# Nanobody substitutions against a BrnT family toxin

The target is a BrnT family toxin from Pseudomonadota.

Target sequence: MDYEFDLSKDESNLDKHGLSLAEAEGFEWEAAVVREDTRKQYAEQRFEATGYIGERLHVMVYCLRPDAVRVISLRKANTREVKRYAET

Starting nanobody, numbered sequentially along the chain: EVKLVESGGGLVQPGGSLRLSCAASGFFILLMALGWYRQTPGKQRDLVADIRNRRSINYGDSVKGRFTISRDNTKNTVYLQMNSLKPEDTAVYYCAAGPRAGGEYGYWGQGTQVTVSS

Folding the sequences together gives this model.
């Protein structure tokens, strides 16, 4: 599985969240919870996945591609999101 | 091009076992909700089993305890292990894929016939 992202999104994510989007390669999909991202009317469908990278729960916003995941943002989950993940 | 191809159907005696396979191409099954449905002539497709979010697995009531859905992400393949088969399990079995976020399954295979008879 390949990951892709725009350099501008990577720079923005690093500034905002302290994480490179390249860290998405460690994302554990089998245990992830996926929801549709409806916060805006996007040109293409976006999804929000909550799952582990190593021992820490993260939230990834992404778009699907035939042979890749296009990563839009990546951050550590907050307390509310950790609680919601545990209840799912 | 997204493609799902079922195999492993056939004729089996009551009480027997069969393993269906669904080979996927054009997408990674790890990123999708995956399911097996079955259909008899003149009826709607019924859910047999699916894998959705967080390894959440659902089974139809009539197959629970007898059938097991599984996947091999390295082979991009979904399986249905069918044990203790009954004549009522006779149907065309379809593999399906859709968004893990929920909603309808949008990708379907051509189906494989399973016939359980004496």
């Amino acid at each position: 599985m390949d990951y892709e992202f725009d350099l501008s999104k990577d720079e923005s994510n690093l500034d905002k969240h302290g994480l490179s989007l390249a860290e998405a390669e460690g994302f554990e999909w089998e245990a992830a919870v996926v929801r549709e991202d409806t916060r805006k009317q996007y040109a293409e469908q976006r999804f929000e996945a909550t799952g582990y990278i190593g021992e820490r729960l993260h939230v990834m916003v992404y778009c699907l591609r035939p042979d890749a995941v296009r990563v839009i943002s990546l951050r550590k989950a907050n307390t509310r999101e950790v609680k919601r993940y545990a209840e799912t | 091009e997204v493609k799902l191809v079922e195999s492993g159907g056939g004729l089996v005696q009551p009480g027997g076992s069969l393993r269906l396979s669904c080979a996927a191409s054009g997408f990674f099954i790890l990123l999708m909700a995956l399911g097996w449905y079955r259909q008899t002539p003149g009826k709607q497709r019924d859910l047999v089993a699916d894998i959705r979010n967080r390894r959440s697995i659902n089974y139809g009531d009539s197959v629970k305890g007898r059938f097991t859905i599984s996947r091999d992400n390295t082979k991009n393949t979904v399986y249905l292990q069918m044990n203790s088969l009954k004549p009522e399990d006779t149907a065309v079995y379809y593999c399906a894929a859709g968004p893990r976020a929920g909603g309808e399954y949008g990708y379907w295979g051509q189906g494989t016939q399973v016939t359980v008879s004496s």

All structures and outcomes here are predictions, and none rests on a binding measurement.

## Design 1: Leu30 to Ile, Pro99 to Tyr, Ala101 to Gly

Together, these substitutions are computed to be favorable, and the design becomes the parent. In CDR3, Pro99 only grazes target Phe47, whereas Tyr99 lies against Gln45, Phe47 and Leu64, a largely nonpolar patch that plausibly suits an aromatic ring. Gly101 trades the alanine's packing for a backbone-to-backbone hydrogen bond with Glu36 in a target strand.

In CDR1, Ile30 keeps target Trp29 and Glu30 but leaves Met1. Framework Asn73 loses its hydrogen bond to target Glu30.

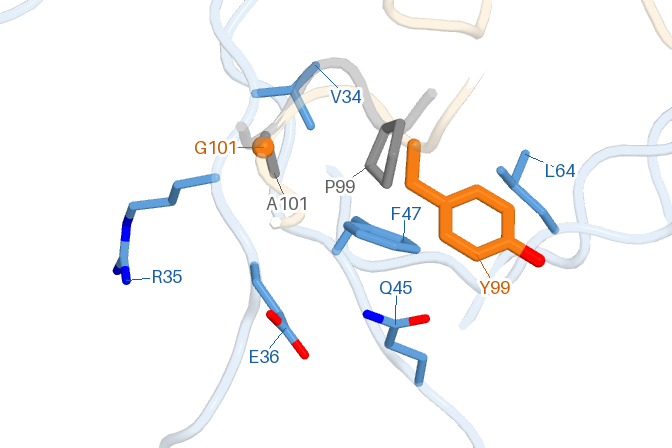
Ala101 to Gly and Pro99 to Tyr, with old side chains gray, new ones orange, and target residues including Glu36, Gln45, Phe47 and Leu64 blue. Throughout, dashed lines are the polar contacts of just the one model drawn; the text goes by what most predictions agree on, which may be fewer bonds.

## Design 2: Met32 to Tyr, Gly98 to Lys, Gly106 to Glu

This set is computed to be strongly unfavorable, so the parent stays. Met32 in CDR1 only brushes target Leu64, and neither CDR3 glycine makes a lasting contact. The variant cannot be placed reliably, and the old contacts explain little. Replacing glycines with charged residues may disturb the loop's shape.

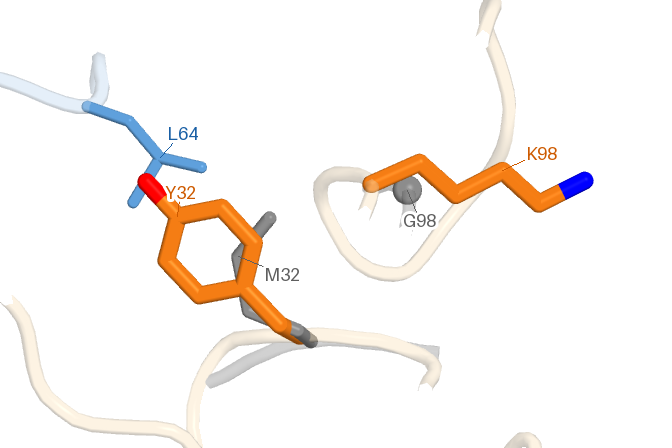
Met32 to Tyr and Gly98 to Lys, with target Leu64.

## Design 3: Leu31 to Arg, Tyr99 to Asp

The computed effect is strongly unfavorable, and both substitutions are dropped. Leu31 in CDR1 sits among target Met1, Trp29, Leu64 and Val69, while Tyr99 covers the neighboring patch. No dependable pose emerges, but putting charges against these nonpolar surfaces is a likely cost.

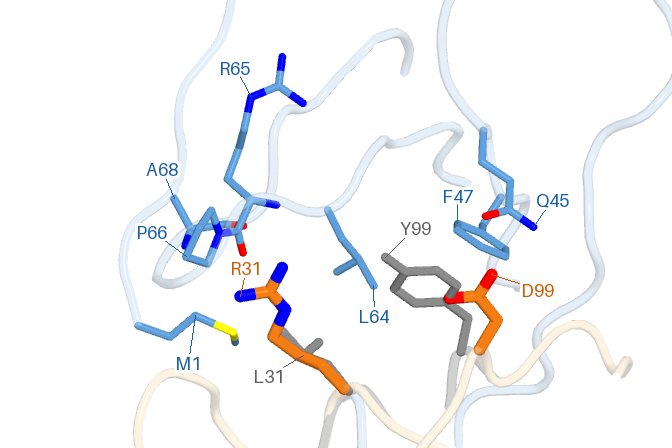
Leu31 to Arg and Tyr99 to Asp overlaid on the parent's pose, near target Met1, Gln45, Phe47 and Leu64.

## Design 4: Arg54 to Tyr, Arg100 to Phe

Exchanging both arginines for aromatics is computed to be unfavorable, leaving the parent in place. Arg54 in CDR2 hydrogen-bonds to the target backbone at Ala31, Tyr85 and Thr88, and Arg100 in CDR3 does so at Trp29 and Ala32. Neither ring offers arginine's multiple hydrogen-bond donors, although the variant's own contacts are uncertain.

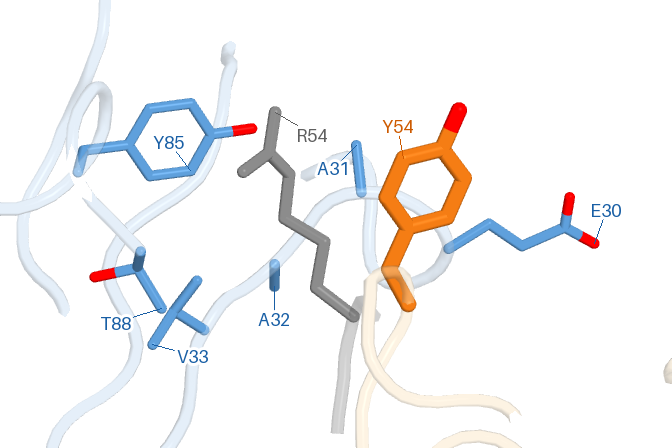
Arg54 to Tyr, with target Glu30 through Val33, Tyr85 and Thr88.

## Design 5: Tyr99 to Thr, Gly102 to Phe

This CDR3 pair is computed to be highly unfavorable and is set aside. Threonine probably covers less of target Phe47 and Leu64 than tyrosine does, and phenylalanine adds bulk where Gly102 just reaches target Glu36. Without a trustworthy pose, both explanations are tentative.

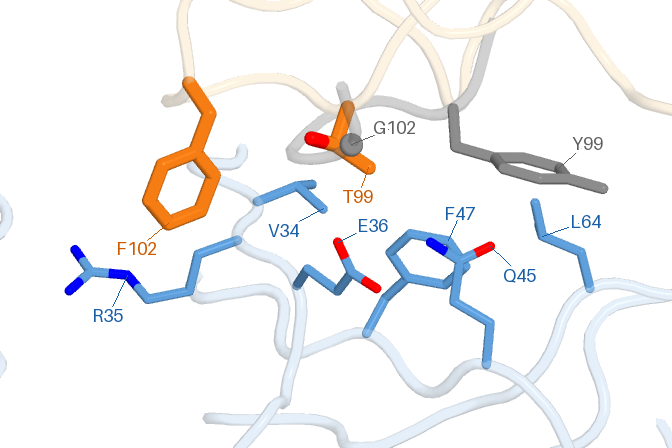
Tyr99 to Thr and Gly102 to Phe, with target Val34 through Glu36, Gln45, Phe47 and Leu64.

## Design 6: Tyr99 to Pro, Gly102 to Leu

The result is computed to be strongly unfavorable, and the parent is retained. Restoring proline removes the ring that meets target Gln45, Phe47 and Leu64, while leucine may restrict CDR3 near target Glu36. The variant's placement is unresolved, and either substitution could be responsible.

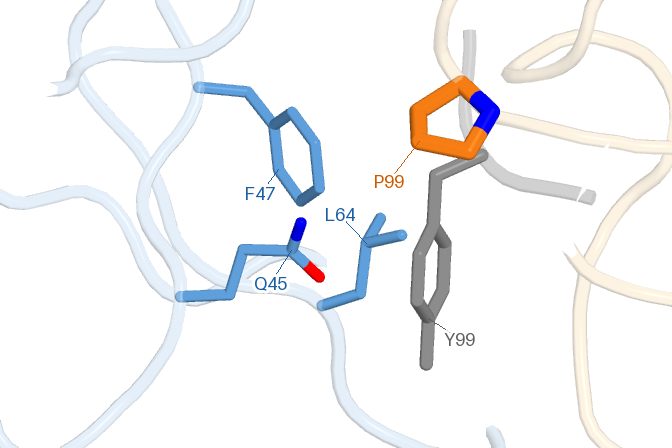
Tyr99 to Pro, with target Gln45, Phe47 and Leu64.

## Design 7: Phe28 to Tyr, Asn53 to Gln

These conservative substitutions are computed to be highly unfavorable, and neither is kept. Phe28 in CDR1 rests on target Met1 and Asp67, and Asn53 in CDR2 hydrogen-bonds to the backbone of target Val34. A longer amide might misalign that bond, but the modelled complex is too uncertain to tell.

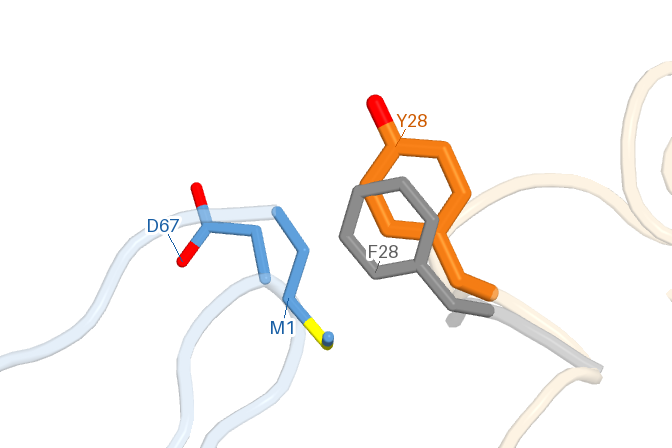
Phe28 to Tyr overlaid on the parent's pose, with target Met1 and Asp67.

## Design 8: Phe28 to Pro, Arg100 to Leu

This pair is computed to be strongly favorable and gives the new parent. Pro28 keeps target Met1 but gives up Asp67. Leu100 stays against target Val34 without the arginine's hydrogen bonds to the backbone.

Elsewhere, binder Phe27 gains target Leu64 and Pro66, and Ile30 exchanges target Glu30 for Met1. Asn53 loses its bond to target Val34, and Arg54 its packing against target Ala31. Proline may set CDR1 in a shape that engages Phe27, and leucine is a reasonable nonpolar partner for valine, but their shares of the gain cannot be separated.

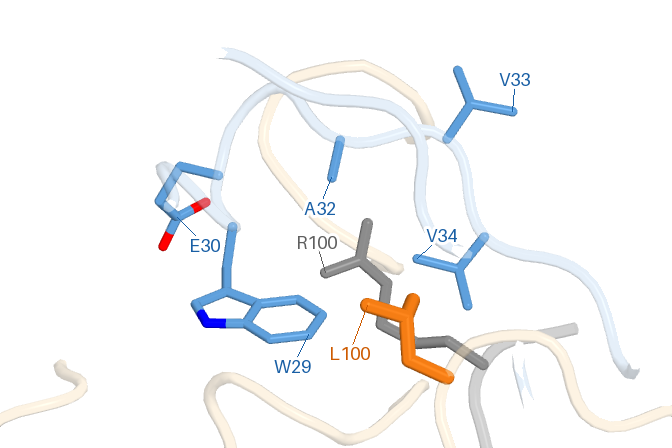
Arg100 to Leu, with target Trp29, Glu30 and Ala32 through Val34.

## Design 9: Arg52 to Asp, Gly103 to Ser

The computed outcome is favorable, so both substitutions carry forward into the parent. Neither position 52 in CDR2 nor 103 in CDR3 touches the target consistently, before or after. Binder Ile30 regains target Glu30, and Arg54 settles against target Ala31 and Val33. Phe27 leaves target Pro66, while Pro28 and Ile30 leave target Met1. These shifts do not clearly explain the gain, which may come indirectly from loop shape or charge.

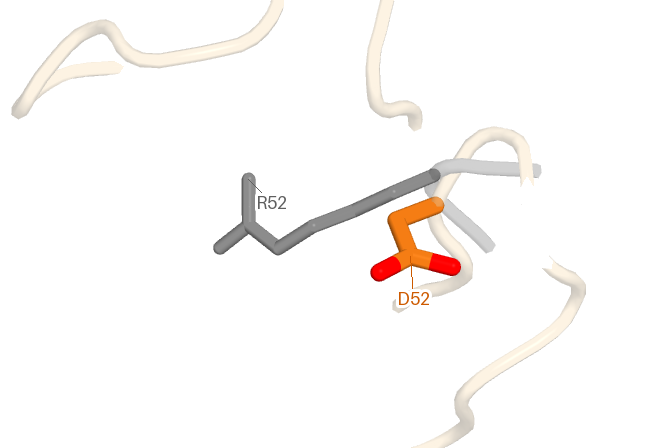
Arg52 to Asp, with no target residue near enough to show.

## Design 10: Leu31 to His, Arg55 to Ser, Leu100 to Ile

Spanning all three loops, this combination is computed to be strongly unfavorable and is discarded. In the parent, Leu31 meets target Met1 and Trp29, Arg55 forms a salt bridge with Glu30 on a target helix, and Leu100 meets target Val34. The new pose is unreliable, but serine cannot supply the charge, and histidine probably suits a nonpolar patch less well.

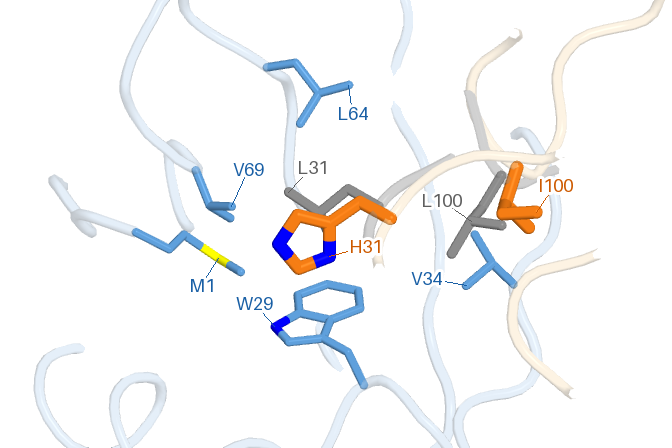
Leu31 to His and Leu100 to Ile overlaid on the parent's pose, with target Met1, Trp29, Val34, Leu64 and Val69.

## Design 11: Phe27 to Val, Arg54 to Met, Leu100 to Val

The trio is computed to be highly unfavorable, and the parent stands. Methionine's side chain cannot reproduce the hydrogen bond from Arg54 to the backbone of target Ala31. The shorter valines may fit less well against target Leu64 and Val34, though no firm pose confirms this.

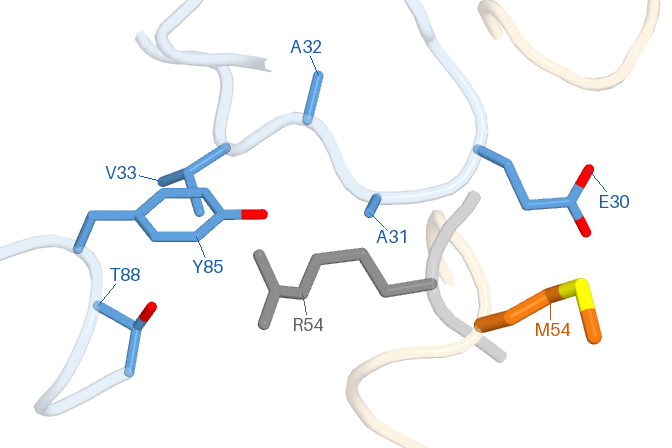
Arg54 to Met, with target Glu30 through Val33, Tyr85 and Thr88.

## Design 12: Leu100 to Val, Gly101 to Lys

Changing these CDR3 neighbors is computed to be strongly unfavorable, so neither substitution is adopted. Residue 100 moves from target Val34 to Arg35 and Phe47. Gly101 skims target Val34 through Glu36 and Phe47, whereas Lys101 finds no stable partner, even in acidic Glu36. The long side chain may displace the loop along the strand.

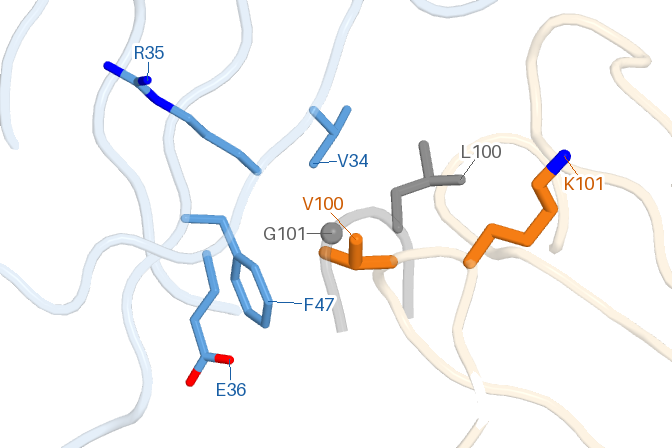
Leu100 to Val and Gly101 to Lys, with target Val34, Arg35, Glu36 and Phe47.

## Design 13: Phe27 to Tyr, Asn53 to Val

This design is computed to be highly unfavorable and does not replace the parent. There, Asn53 hydrogen-bonds to the target backbone at Trp29 and Ala32, which a valine side chain cannot do. Tyrosine adds a hydroxyl to the ring beside target Leu64. Either could matter, as the variant has no well-defined placement.

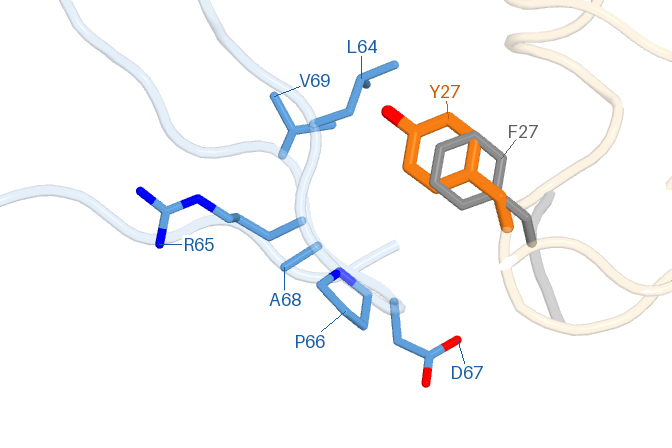
Phe27 to Tyr, with target Leu64 through Val69.

## Design 14: Arg54 to Tyr, Tyr99 to Ser

A strongly unfavorable effect is computed, and the parent is unchanged. Serine removes the ring covering target Phe47 and Leu64, and tyrosine may not match the fit of Arg54 at target Ala31 and Val33. The new contacts cannot be assigned with confidence.

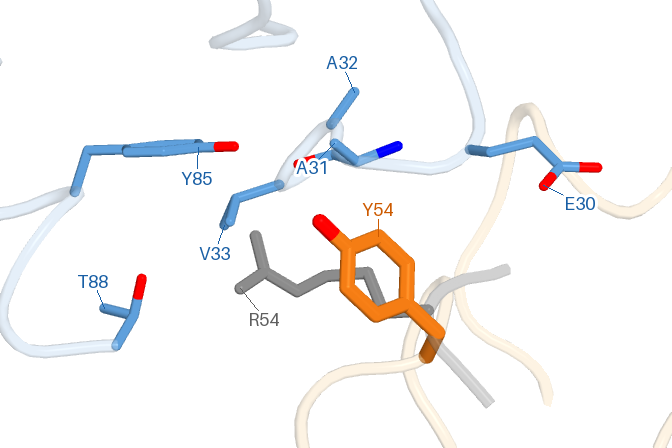
Arg54 to Tyr, near target Ala31, Val33, Tyr85 and Thr88.

## Design 15: Ile30 to Phe, Arg54 to Asn, Gly101 to Phe

These substitutions are computed to be highly unfavorable as a group and are dropped. The rings may crowd the places where Ile30 meets target Trp29 and Glu30 and where Gly101 skirts the target strand. Asparagine may be too short to reach target Ala31. No reliable pose distinguishes these possibilities.

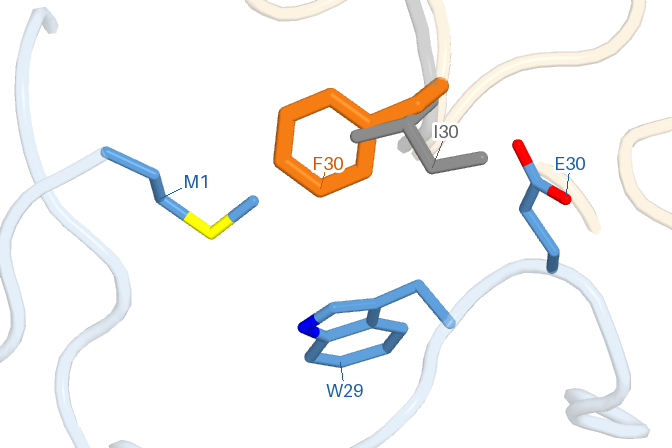
Ile30 to Phe overlaid on the parent's pose, with target Met1, Trp29 and Glu30.

## Design 16: Phe27 to Trp, Asn53 to Trp, Leu100 to Met

The computed result is strongly unfavorable, so the parent remains. Positions 27 and 100 stay hydrophobic but offer different shapes to target Leu64 and Val34. Tryptophan at 53 probably cannot fit where the small amide bonds to the target backbone, although the variant's geometry is uncertain.

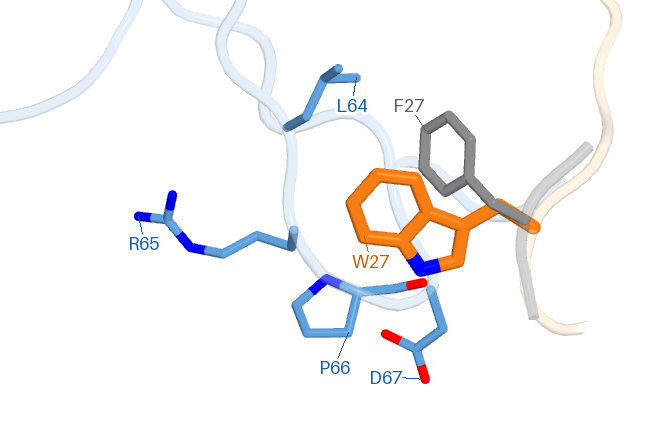
Phe27 to Trp overlaid on the parent's pose, with target Leu64 through Asp67.

## Design 17: Arg54 to Ala, Tyr99 to Pro

This pair is computed to be strongly unfavorable and is not kept. Ala54 loses the arginine's contacts with target Ala31 and Val33 and merely brushes Glu30. Pro99 still meets target Phe47 and Leu64, while binder Pro28 gains target Met1 and Leu31 gains target Leu64 and Val69. The clearest contact loss is at 54, but proline's smaller surface may also contribute.

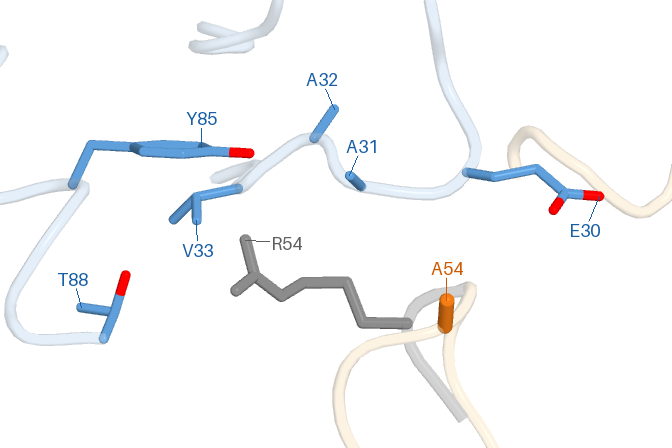
Arg54 to Ala, with target Glu30 through Val33, Tyr85 and Thr88.

## What the target wants from a binder

Design 9 is the best overall, computed to be much more favorable than the start, with a confidently predicted interface. It carries Phe28 to Pro, Leu30 to Ile, Arg52 to Asp, Pro99 to Tyr, Arg100 to Leu, Ala101 to Gly and Gly103 to Ser.

Its sequence: EVKLVESGGGLVQPGGSLRLSCAASGFPIILMALGWYRQTPGKQRDLVADIDNRRSINYGDSVKGRFTISRDNTKNTVYLQMNSLKPEDTAVYYCAAGYLGGSEYGYWGQGTQVTVSS

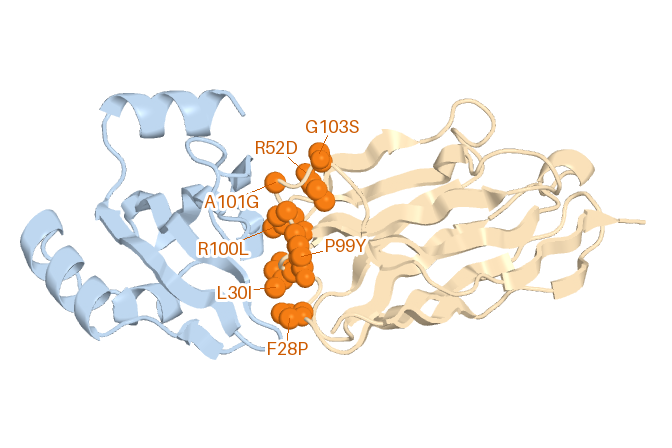
The whole complex, with the target pale blue, the binder pale orange, and side chains that differ from the start as orange spheres.

The predictions favor hydrophobic packing from CDR1 and CDR3: aromatic Phe27 on target Leu64, Tyr99 on target Phe47 and Leu64, aliphatic Ile30 and Leu31 around target Trp29, and Leu100 on target Val34. From CDR2 they favor polar partners, with Asn53 and Arg54 bonding to the target backbone between Trp29 and Ala32. Arg55 pairs with target Glu30, which also accepts a hydrogen bond from framework Asn73.

They disfavor designs that put charges at binder positions 31 and 99, replace Asn53, Arg54 or Tyr99, or add bulk at Gly101 or Gly102. Every design changes several residues, so these preferences describe combinations, and no single substitution's effect is established.